Antibody Fv variants against the sulfurtransferase subunit TusB

An arginine in a loop, met by acidic side chains from both antibody chains, is the most distinctive residue of this site on TusB, a sulfurtransferase complex subunit from Thermodesulfobacteriota. All structures and effects on binding described here come from computational prediction, not from experiment.

Target sequence: MLFLLTTADASVLDTVDRLAADEDKELLLISDAVYLSREAMAEALSSHSIDEVYAEEAALAKRGIKPAAAWEAVSMERIVEIVLDGKKLVQL

Starting Fv: VH: QVQLQQWGAGLLKPSETLSLTCAVYGGSVSSYFWSWIRQPPGKGLEWIGEILGRVGTLYNPSLKSRVTMSVDTSKNQFSLKVSSVTAADTAVYFCARFDASIVALDVWGKGTTVTVSS VL: QSVLTQPPSASGTPGQRVSISCSGSSSNDGNSNVWWYQQLPGTAPKLLIFENDERPSGVPDRFSGSKSGTSASLAISGLRSEDEADYYCAAELIDTDLVVFGTGTKVTVL

The two are predicted to dock like this:
Amino acid sequence: MLFLLTTADASVLDTVDRLAADEDKELLLISDAVYLSREAMAEALSSHSIDEVYAEEAALAKRGIKPAAAWEAVSMERIVEIVLDGKKLVQL
Amino acid sequence: QVQLQQWGAGLLKPSETLSLTCAVYGGSVSSYFWSWIRQPPGKGLEWIGEILGRVGTLYNPSLKSRVTMSVDTSKNQFSLKVSSVTAADTAVYFCARFDASIVALDVWGKGTTVTVSS
Amino acid sequence: QSVLTQPPSASGTPGQRVSISCSGSSSNDGNSNVWWYQQLPGTAPKLLIFENDERPSGVPDRFSGSKSGTSASLAISGLRSEDEADYYCAAELIDTDLVVFGTGTKVTVL
């Protein structure tokens, strides 16, 4: 299950857990939500068993940050590919 | 507009724990990064750390072993603790909001003077 | 290393232009945004510039920022006695996400 996040609000991870149940948890981070991809968030994401994190490349560059090594910075073209991959998409 | 009101004990003995609290008005403590910054007398600004909501923390490495930050969402407050204080921890302590959309500390508390006796 | 270096002082007479440099190390290699603060005596810092050259609402346009490579600058044109303060640059280090303040510059109006 793919979750689209647009805000730097870690409380949504509890909602991700409830909605995903036993399914894979993948995050697509846009705008301010790219802050959730930072190394400082690694323990929180691990405790919620997040499987994949995709962070909008332009938003990272604007903010002068990078994702943790395990996660992927993605272009708009790559975002389109991820969204069209056929996974159930939920925006939070 | 967001406003910050801060308080805590101003006089400590060596080895005590510094405890400061910052209340957030006009916004949610869950929506931004929150930071503590200190300024020793006659010196520059030193960033202590930041917290996102209740879970994401990042601390200045020089202080990391002694620092804990936390959020109380029910009171809309965030807090700083510094353990094992010495005279080197004497400073004005500021709370501040980090706004991710402008990538800056944009709203500051008025400061709390903390003195650690020698 | 991860230090933002500023001149310790700068001065000018009313109406002059004063510039303050902010020089980073390798961790500030042109990718980090720089912001600037004014601190009047006995007060909290006030944000003057964000995203290298943007002004918050209520900051006069005589304050301007710029960045070239690893060096940033704050300029105060039309210097006034009320501009006498300490000024700090700041940045978020891209490799560690740590926030670093510059060493600070005391501006004196003669």

Numbering runs sequentially along each chain and follows no antibody scheme. Antibody residues are marked heavy or light, and all others belong to the target. At the start, that arginine, Arg38, forms salt bridges with heavy Glu50 and light Glu92. Nearby Tyr35 lies against CDR-H1 and CDR-H3, while CDR-L3 reaches the loop from Gly64 to Lys66. Each mutant is built on and compared with the working design, the best one up to that point.

1. Heavy A100Y replaces a CDR-H3 alanine that rests against Asp32 and Tyr35 and hydrogen-bonds through its backbone to Arg63. The mutation is predicted to be deleterious. The antibody can no longer be placed reliably, perhaps because a ring does not fit where the methyl group sat.

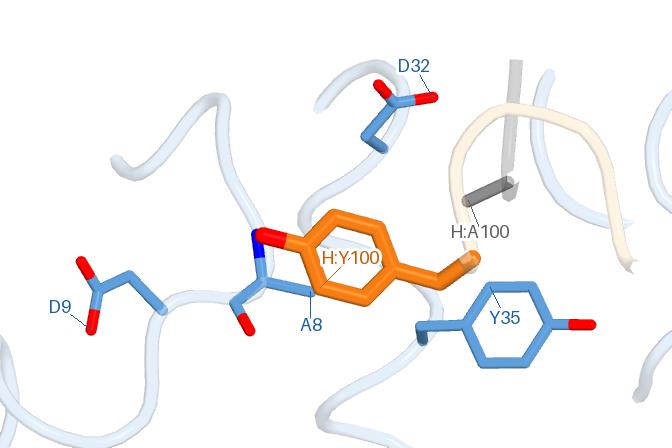
Heavy A100Y beside Ala8, Asp9, Asp32 and Tyr35, with the old side chain gray, the new one orange and target residues blue. Only one of the repeated predictions is pictured each time, with dashes for its possible hydrogen bonds; the description keeps to bonds found in a majority of the models.

2. Heavy E50Q removes a CDR-H2 charge paired with Arg38, and light I94S shortens a CDR-L3 side chain lying on Gly64 and Ile65. This mutant is a poorer predicted binder. Its pose is uncertain, and the lost charge, the lost nonpolar surface or both could be responsible.

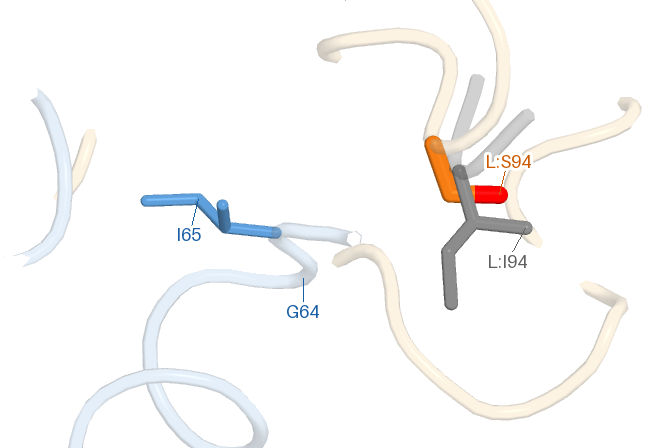
Light I94S next to Gly64 and Ile65.

3. Heavy F98L exchanges a CDR-H3 ring that contacts Tyr35 for a branched aliphatic side chain. It is predicted to be highly beneficial and enters the working design. Leucine still meets Tyr35, which gains a hydrogen bond from heavy Glu50. Heavy Phe33 trades Arg38 for Ala8 and Met41, and heavy Ala100 loses contact with Asp32. The smaller residue may let its neighbours settle better around Tyr35.

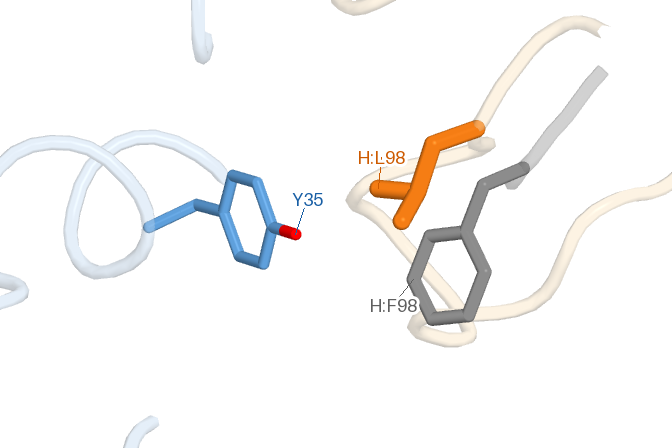
Heavy F98L beside Tyr35.

4. Light D97R reverses the charge of a CDR-L3 aspartate that touches Arg38 and Ala40 and hydrogen-bonds to the backbone of Glu39 and Ala40. The change is predicted to be severely damaging. No dependable pose emerges. Arginine cannot accept hydrogen bonds from backbone amides as aspartate does, and Arg38 probably repels it.

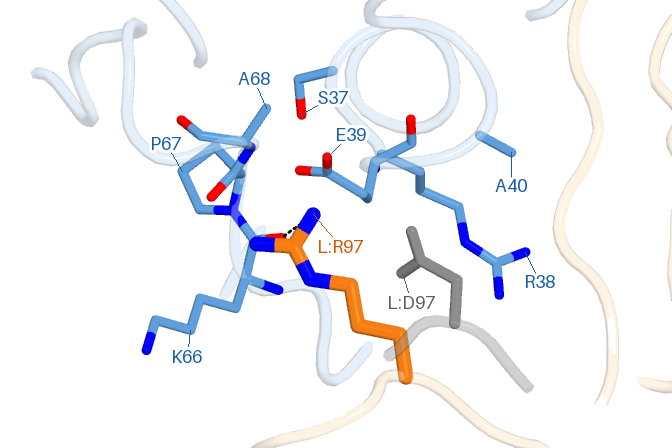
Light D97R with Arg38, Glu39, Ala40 and Lys66.

5. Heavy G56Y adds a large side chain at a CDR-H2 position with no consistent target contact. The result is a better predicted binder, which becomes the working design. The tyrosine lies over Ala40 and Met41, and covering this nonpolar patch plausibly explains the gain. Heavy Leu52 moves from Met41 to Ala10, and heavy Ser30 forms a backbone hydrogen bond with Ala10. The bond from heavy Glu50 to Tyr35 and a salt bridge from heavy Arg54 to Asp14 are lost.

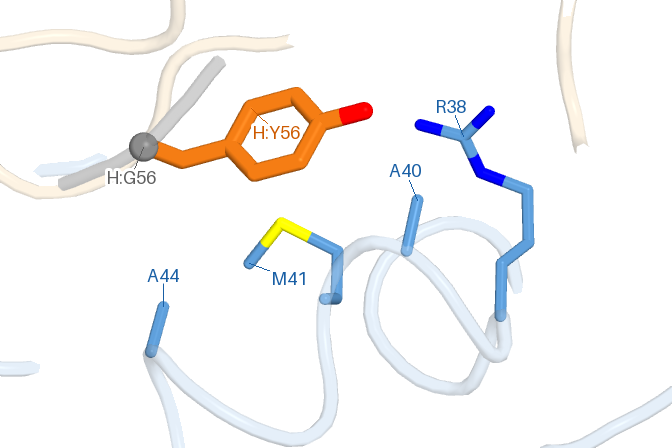
Heavy G56Y among Arg38, Ala40, Met41 and Ala44.

6. Heavy E50M puts an uncharged side chain of similar length in place of the glutamate paired with Arg38. This is predicted to be very harmful, and it leaves the modelled complex ill-defined. Taken with mutant 2, it suggests that this position needs its negative charge.

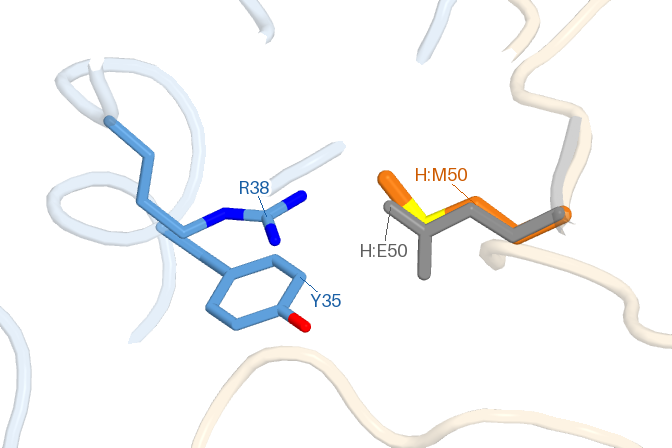
Heavy E50M, superimposed on the working design's pose, near Tyr35 and Arg38.

7. Heavy L98V trims the leucine against Tyr35, while light D29R changes a CDR-L1 residue with no lasting target contact. Together they are predicted to be deleterious. Valine still touches Tyr35 and the arginine finds no steady partner, so the contacts do not explain the decline or assign it to either mutation.

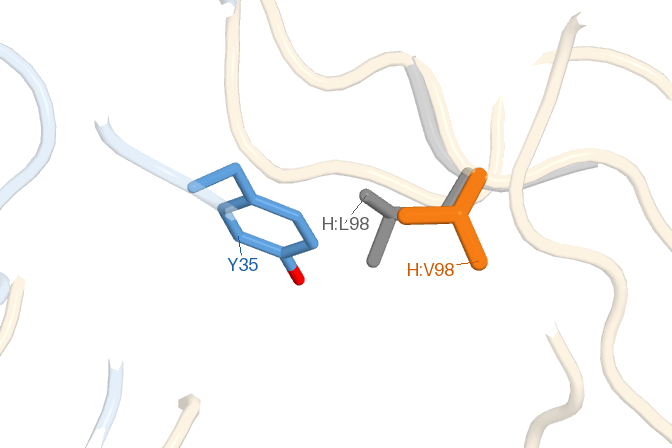
Heavy L98V next to Tyr35.

8. Light E92M replaces a CDR-L3 glutamate that pairs with Arg38 and both touches and hydrogen-bonds to Tyr35. The mutation is predicted to be neutral and is not kept. Methionine retains only the packing against Tyr35, which now hydrogen-bonds to heavy Glu50. That glutamate, already paired with Arg38, may make the light-chain charge dispensable.

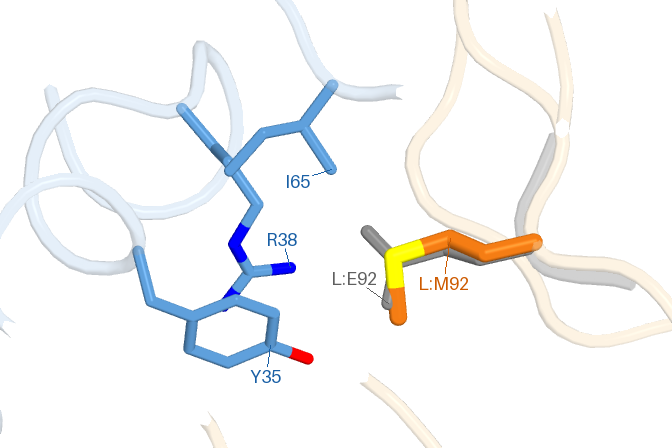
Light E92M with Tyr35, Arg38 and Ile65.

9. Heavy V55T introduces a hydroxyl into a CDR-H2 residue that only grazes Ala10, Ala44 and His48. A poorer predicted binder results. Threonine brushes Ala44, Ser47 and His48, and heavy Tyr56 gains a hydrogen bond to Arg38. The position may prefer a nonpolar group, though such faint contacts are weak evidence.

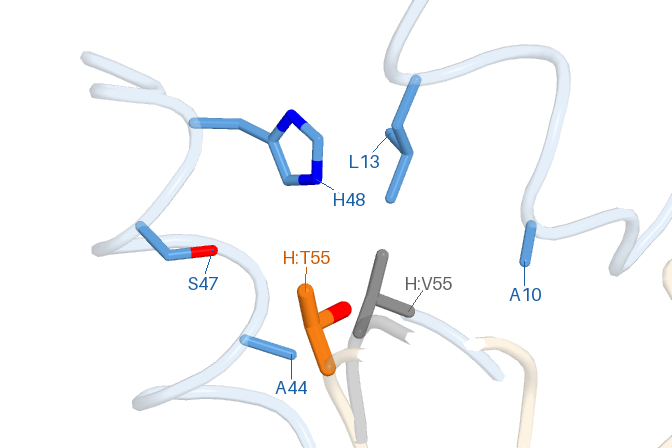
Heavy V55T near Ala10, Ala44, Ser47 and His48.

10. Heavy L52F enlarges a CDR-H2 leucine resting on Ala10, and light D97E lengthens the aspartate that touches Arg38 and Ala40 and bonds to the Ala40 backbone. The pair is predicted to be advantageous, and both are carried forward. Phenylalanine spans Asp9, Ala10, Leu36 and Met41. Glutamate bonds to the backbone of Glu39 and Ala40 and forms a salt bridge with Arg38, as light Glu92 loses its own. Heavy Val55 settles onto Ala10 and Met41 and heavy Tyr56 bonds to Arg38, while heavy Phe33 leaves Met41 and heavy Leu58 leaves Ala40. Fuller packing or the acid's longer reach could account for the gain, but neither is tested alone.

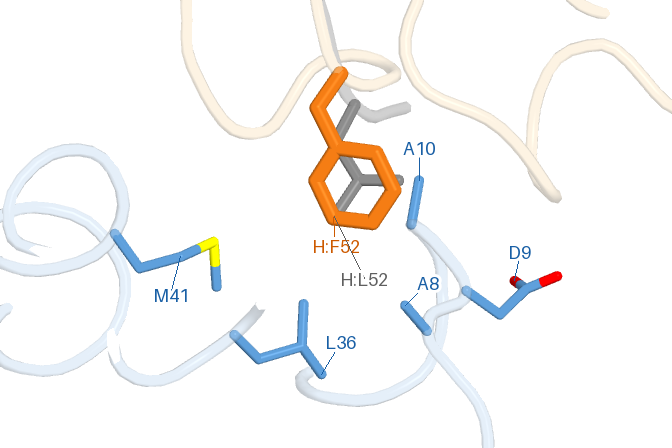
Heavy L52F among Ala8, Asp9, Ala10, Leu36 and Met41.

11. Heavy Y56G removes the tyrosine that covers Ala40 and Met41 and hydrogen-bonds to Arg38. The reversion is predicted to be strongly deleterious. Glycine scarcely reaches Met41, and contacts with Ala8, Asp9 and Arg63 are lost elsewhere. Heavy Phe33 and heavy Leu58 return to Met41 and Ala40, but apparently cannot substitute for the ring.

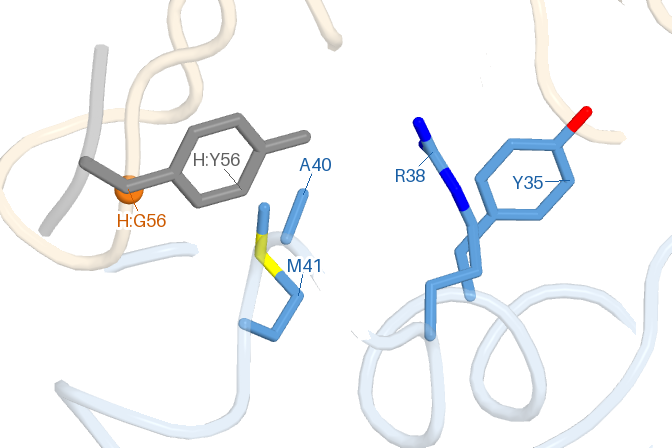
Heavy Y56G with Tyr35, Arg38, Ala40 and Met41.

12. Heavy Y56S shrinks the same tyrosine, and light I94D puts a charge where isoleucine lies along Gly64, Ile65 and Lys66. This is a much poorer predicted binder. Serine only skims Ala40 and Met41, and the aspartate makes no stable contact. Lost packing at either site could contribute.

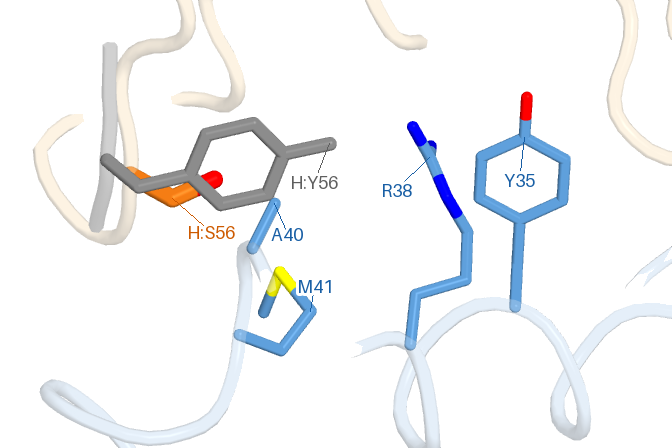
Heavy Y56S beside Tyr35, Arg38, Ala40 and Met41.

13. Heavy S31H alters a CDR-H1 serine hydrogen-bonded to Asp9, and heavy Y56R replaces the tyrosine at Arg38, Ala40 and Met41. The combination is predicted to be highly damaging. Histidine keeps the bond to Asp9 and leans against it. Arginine still covers Ala40 and Met41 but brings its charge close to Arg38, and heavy Leu98 loses Tyr35. Repulsion is the likelier cause, although the two mutations are not separated.

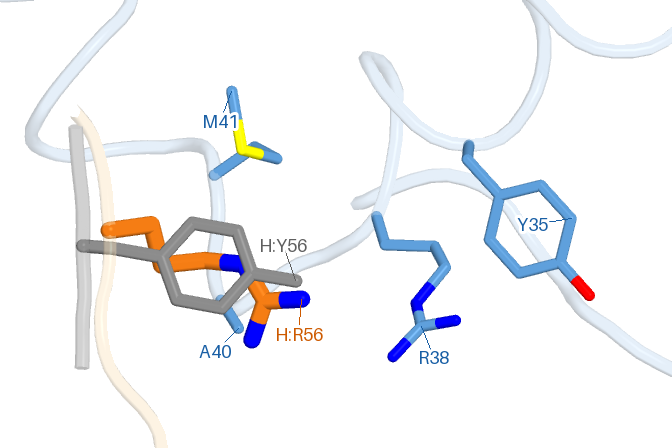
Heavy Y56R near Tyr35, Arg38, Ala40 and Met41.

14. Heavy V55I adds a carbon to the valine touching Ala10 and Met41. It is predicted to be tolerated, with no clear gain, so valine stays. Isoleucine meets the same residues, and light Glu92 regains its salt bridge to Arg38. Alongside mutant 9, this suggests that nonpolar character matters more here than exact size.

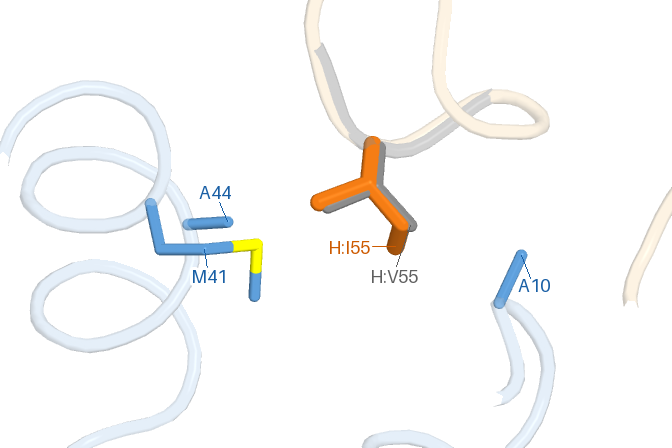
Heavy V55I with Ala10, Met41 and Ala44.

15. Heavy A100K places a long, positive side chain where alanine meets Asp32, Tyr35 and Arg63. The mutation is predicted to be harmful. Lysine keeps those contacts and bonds to the Ala8 backbone, but forms no salt bridge with Asp32. Light Asn33 loses its bond to the Arg63 backbone, and light Glu92 gives up packing against Tyr35 while regaining Arg38. As with tyrosine here, extra bulk may disturb the surrounding fit.

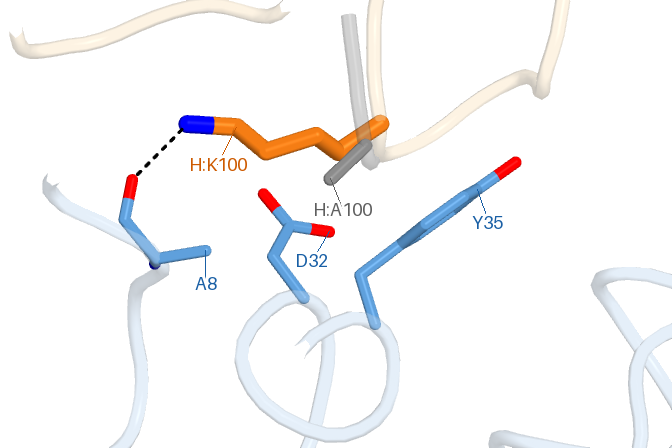
Heavy A100K beside Ala8, Asp32 and Tyr35.

16. Light D95S removes a CDR-L3 carboxylate paired with Lys66. The change is predicted to be harmless but no improvement, and the working design stands. Serine has no regular partner, and light Ile94 slips off Ile65. The salt bridge seems to add little, as is common for charge pairs open to water.

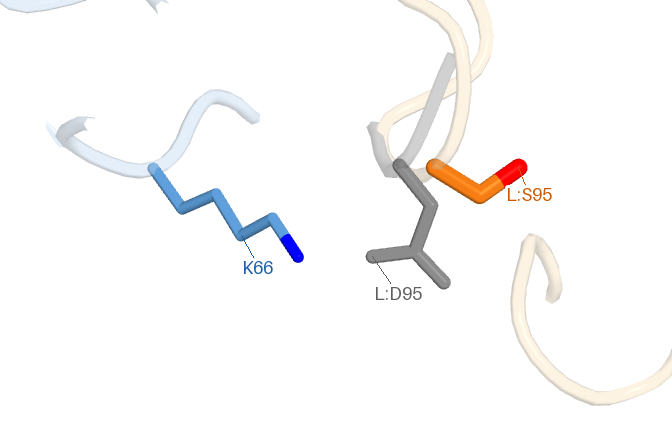
Light D95S next to Lys66.

The best design overall is mutant 10, which carries heavy L52F, heavy G56Y, heavy F98L and light D97E. It is a far better predicted binder than the starting Fv, and its interface is modelled with confidence.

Final Fv: VH: QVQLQQWGAGLLKPSETLSLTCAVYGGSVSSYFWSWIRQPPGKGLEWIGEIFGRVYTLYNPSLKSRVTMSVDTSKNQFSLKVSSVTAADTAVYFCARLDASIVALDVWGKGTTVTVSS VL: QSVLTQPPSASGTPGQRVSISCSGSSSNDGNSNVWWYQQLPGTAPKLLIFENDERPSGVPDRFSGSKSGTSASLAISGLRSEDEADYYCAAELIDTELVVFGTGTKVTVL

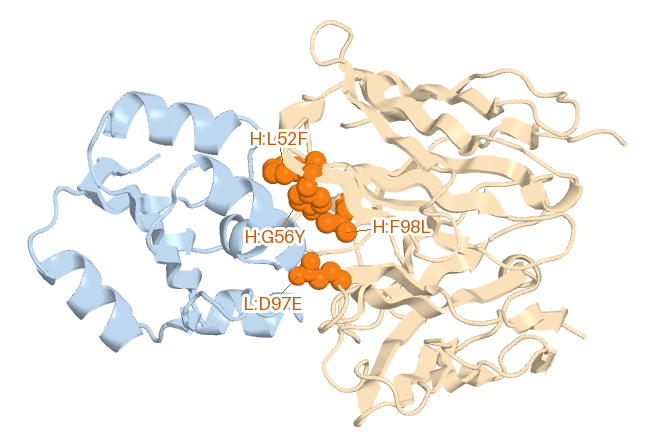
The whole final complex, with the target pale blue, the antibody pale orange and side chains that differ from the start as orange spheres.

The predictions favor a binder that meets Arg38 with acids and covers the nonpolar surface beside it. That means glutamate at heavy 50, an acid at light 97 that also reaches the Glu39 and Ala40 backbone, and tyrosine at heavy 56 over Ala40 and Met41. Phenylalanine at heavy 52 and glutamate at light 97 are favored as a pair. Around Tyr35, the preference is for leucine at heavy 98 and a small residue, alanine, at heavy 100. Valine or isoleucine suits heavy 55. Isoleucine at light 94 looks worth keeping, though the evidence comes only from double mutants, while the charges at light 92 and light 95 each appear dispensable. The predictions argue against positive charge near Arg38, an uncharged heavy 50, a small heavy 56, a polar heavy 55 and bulk at heavy 100.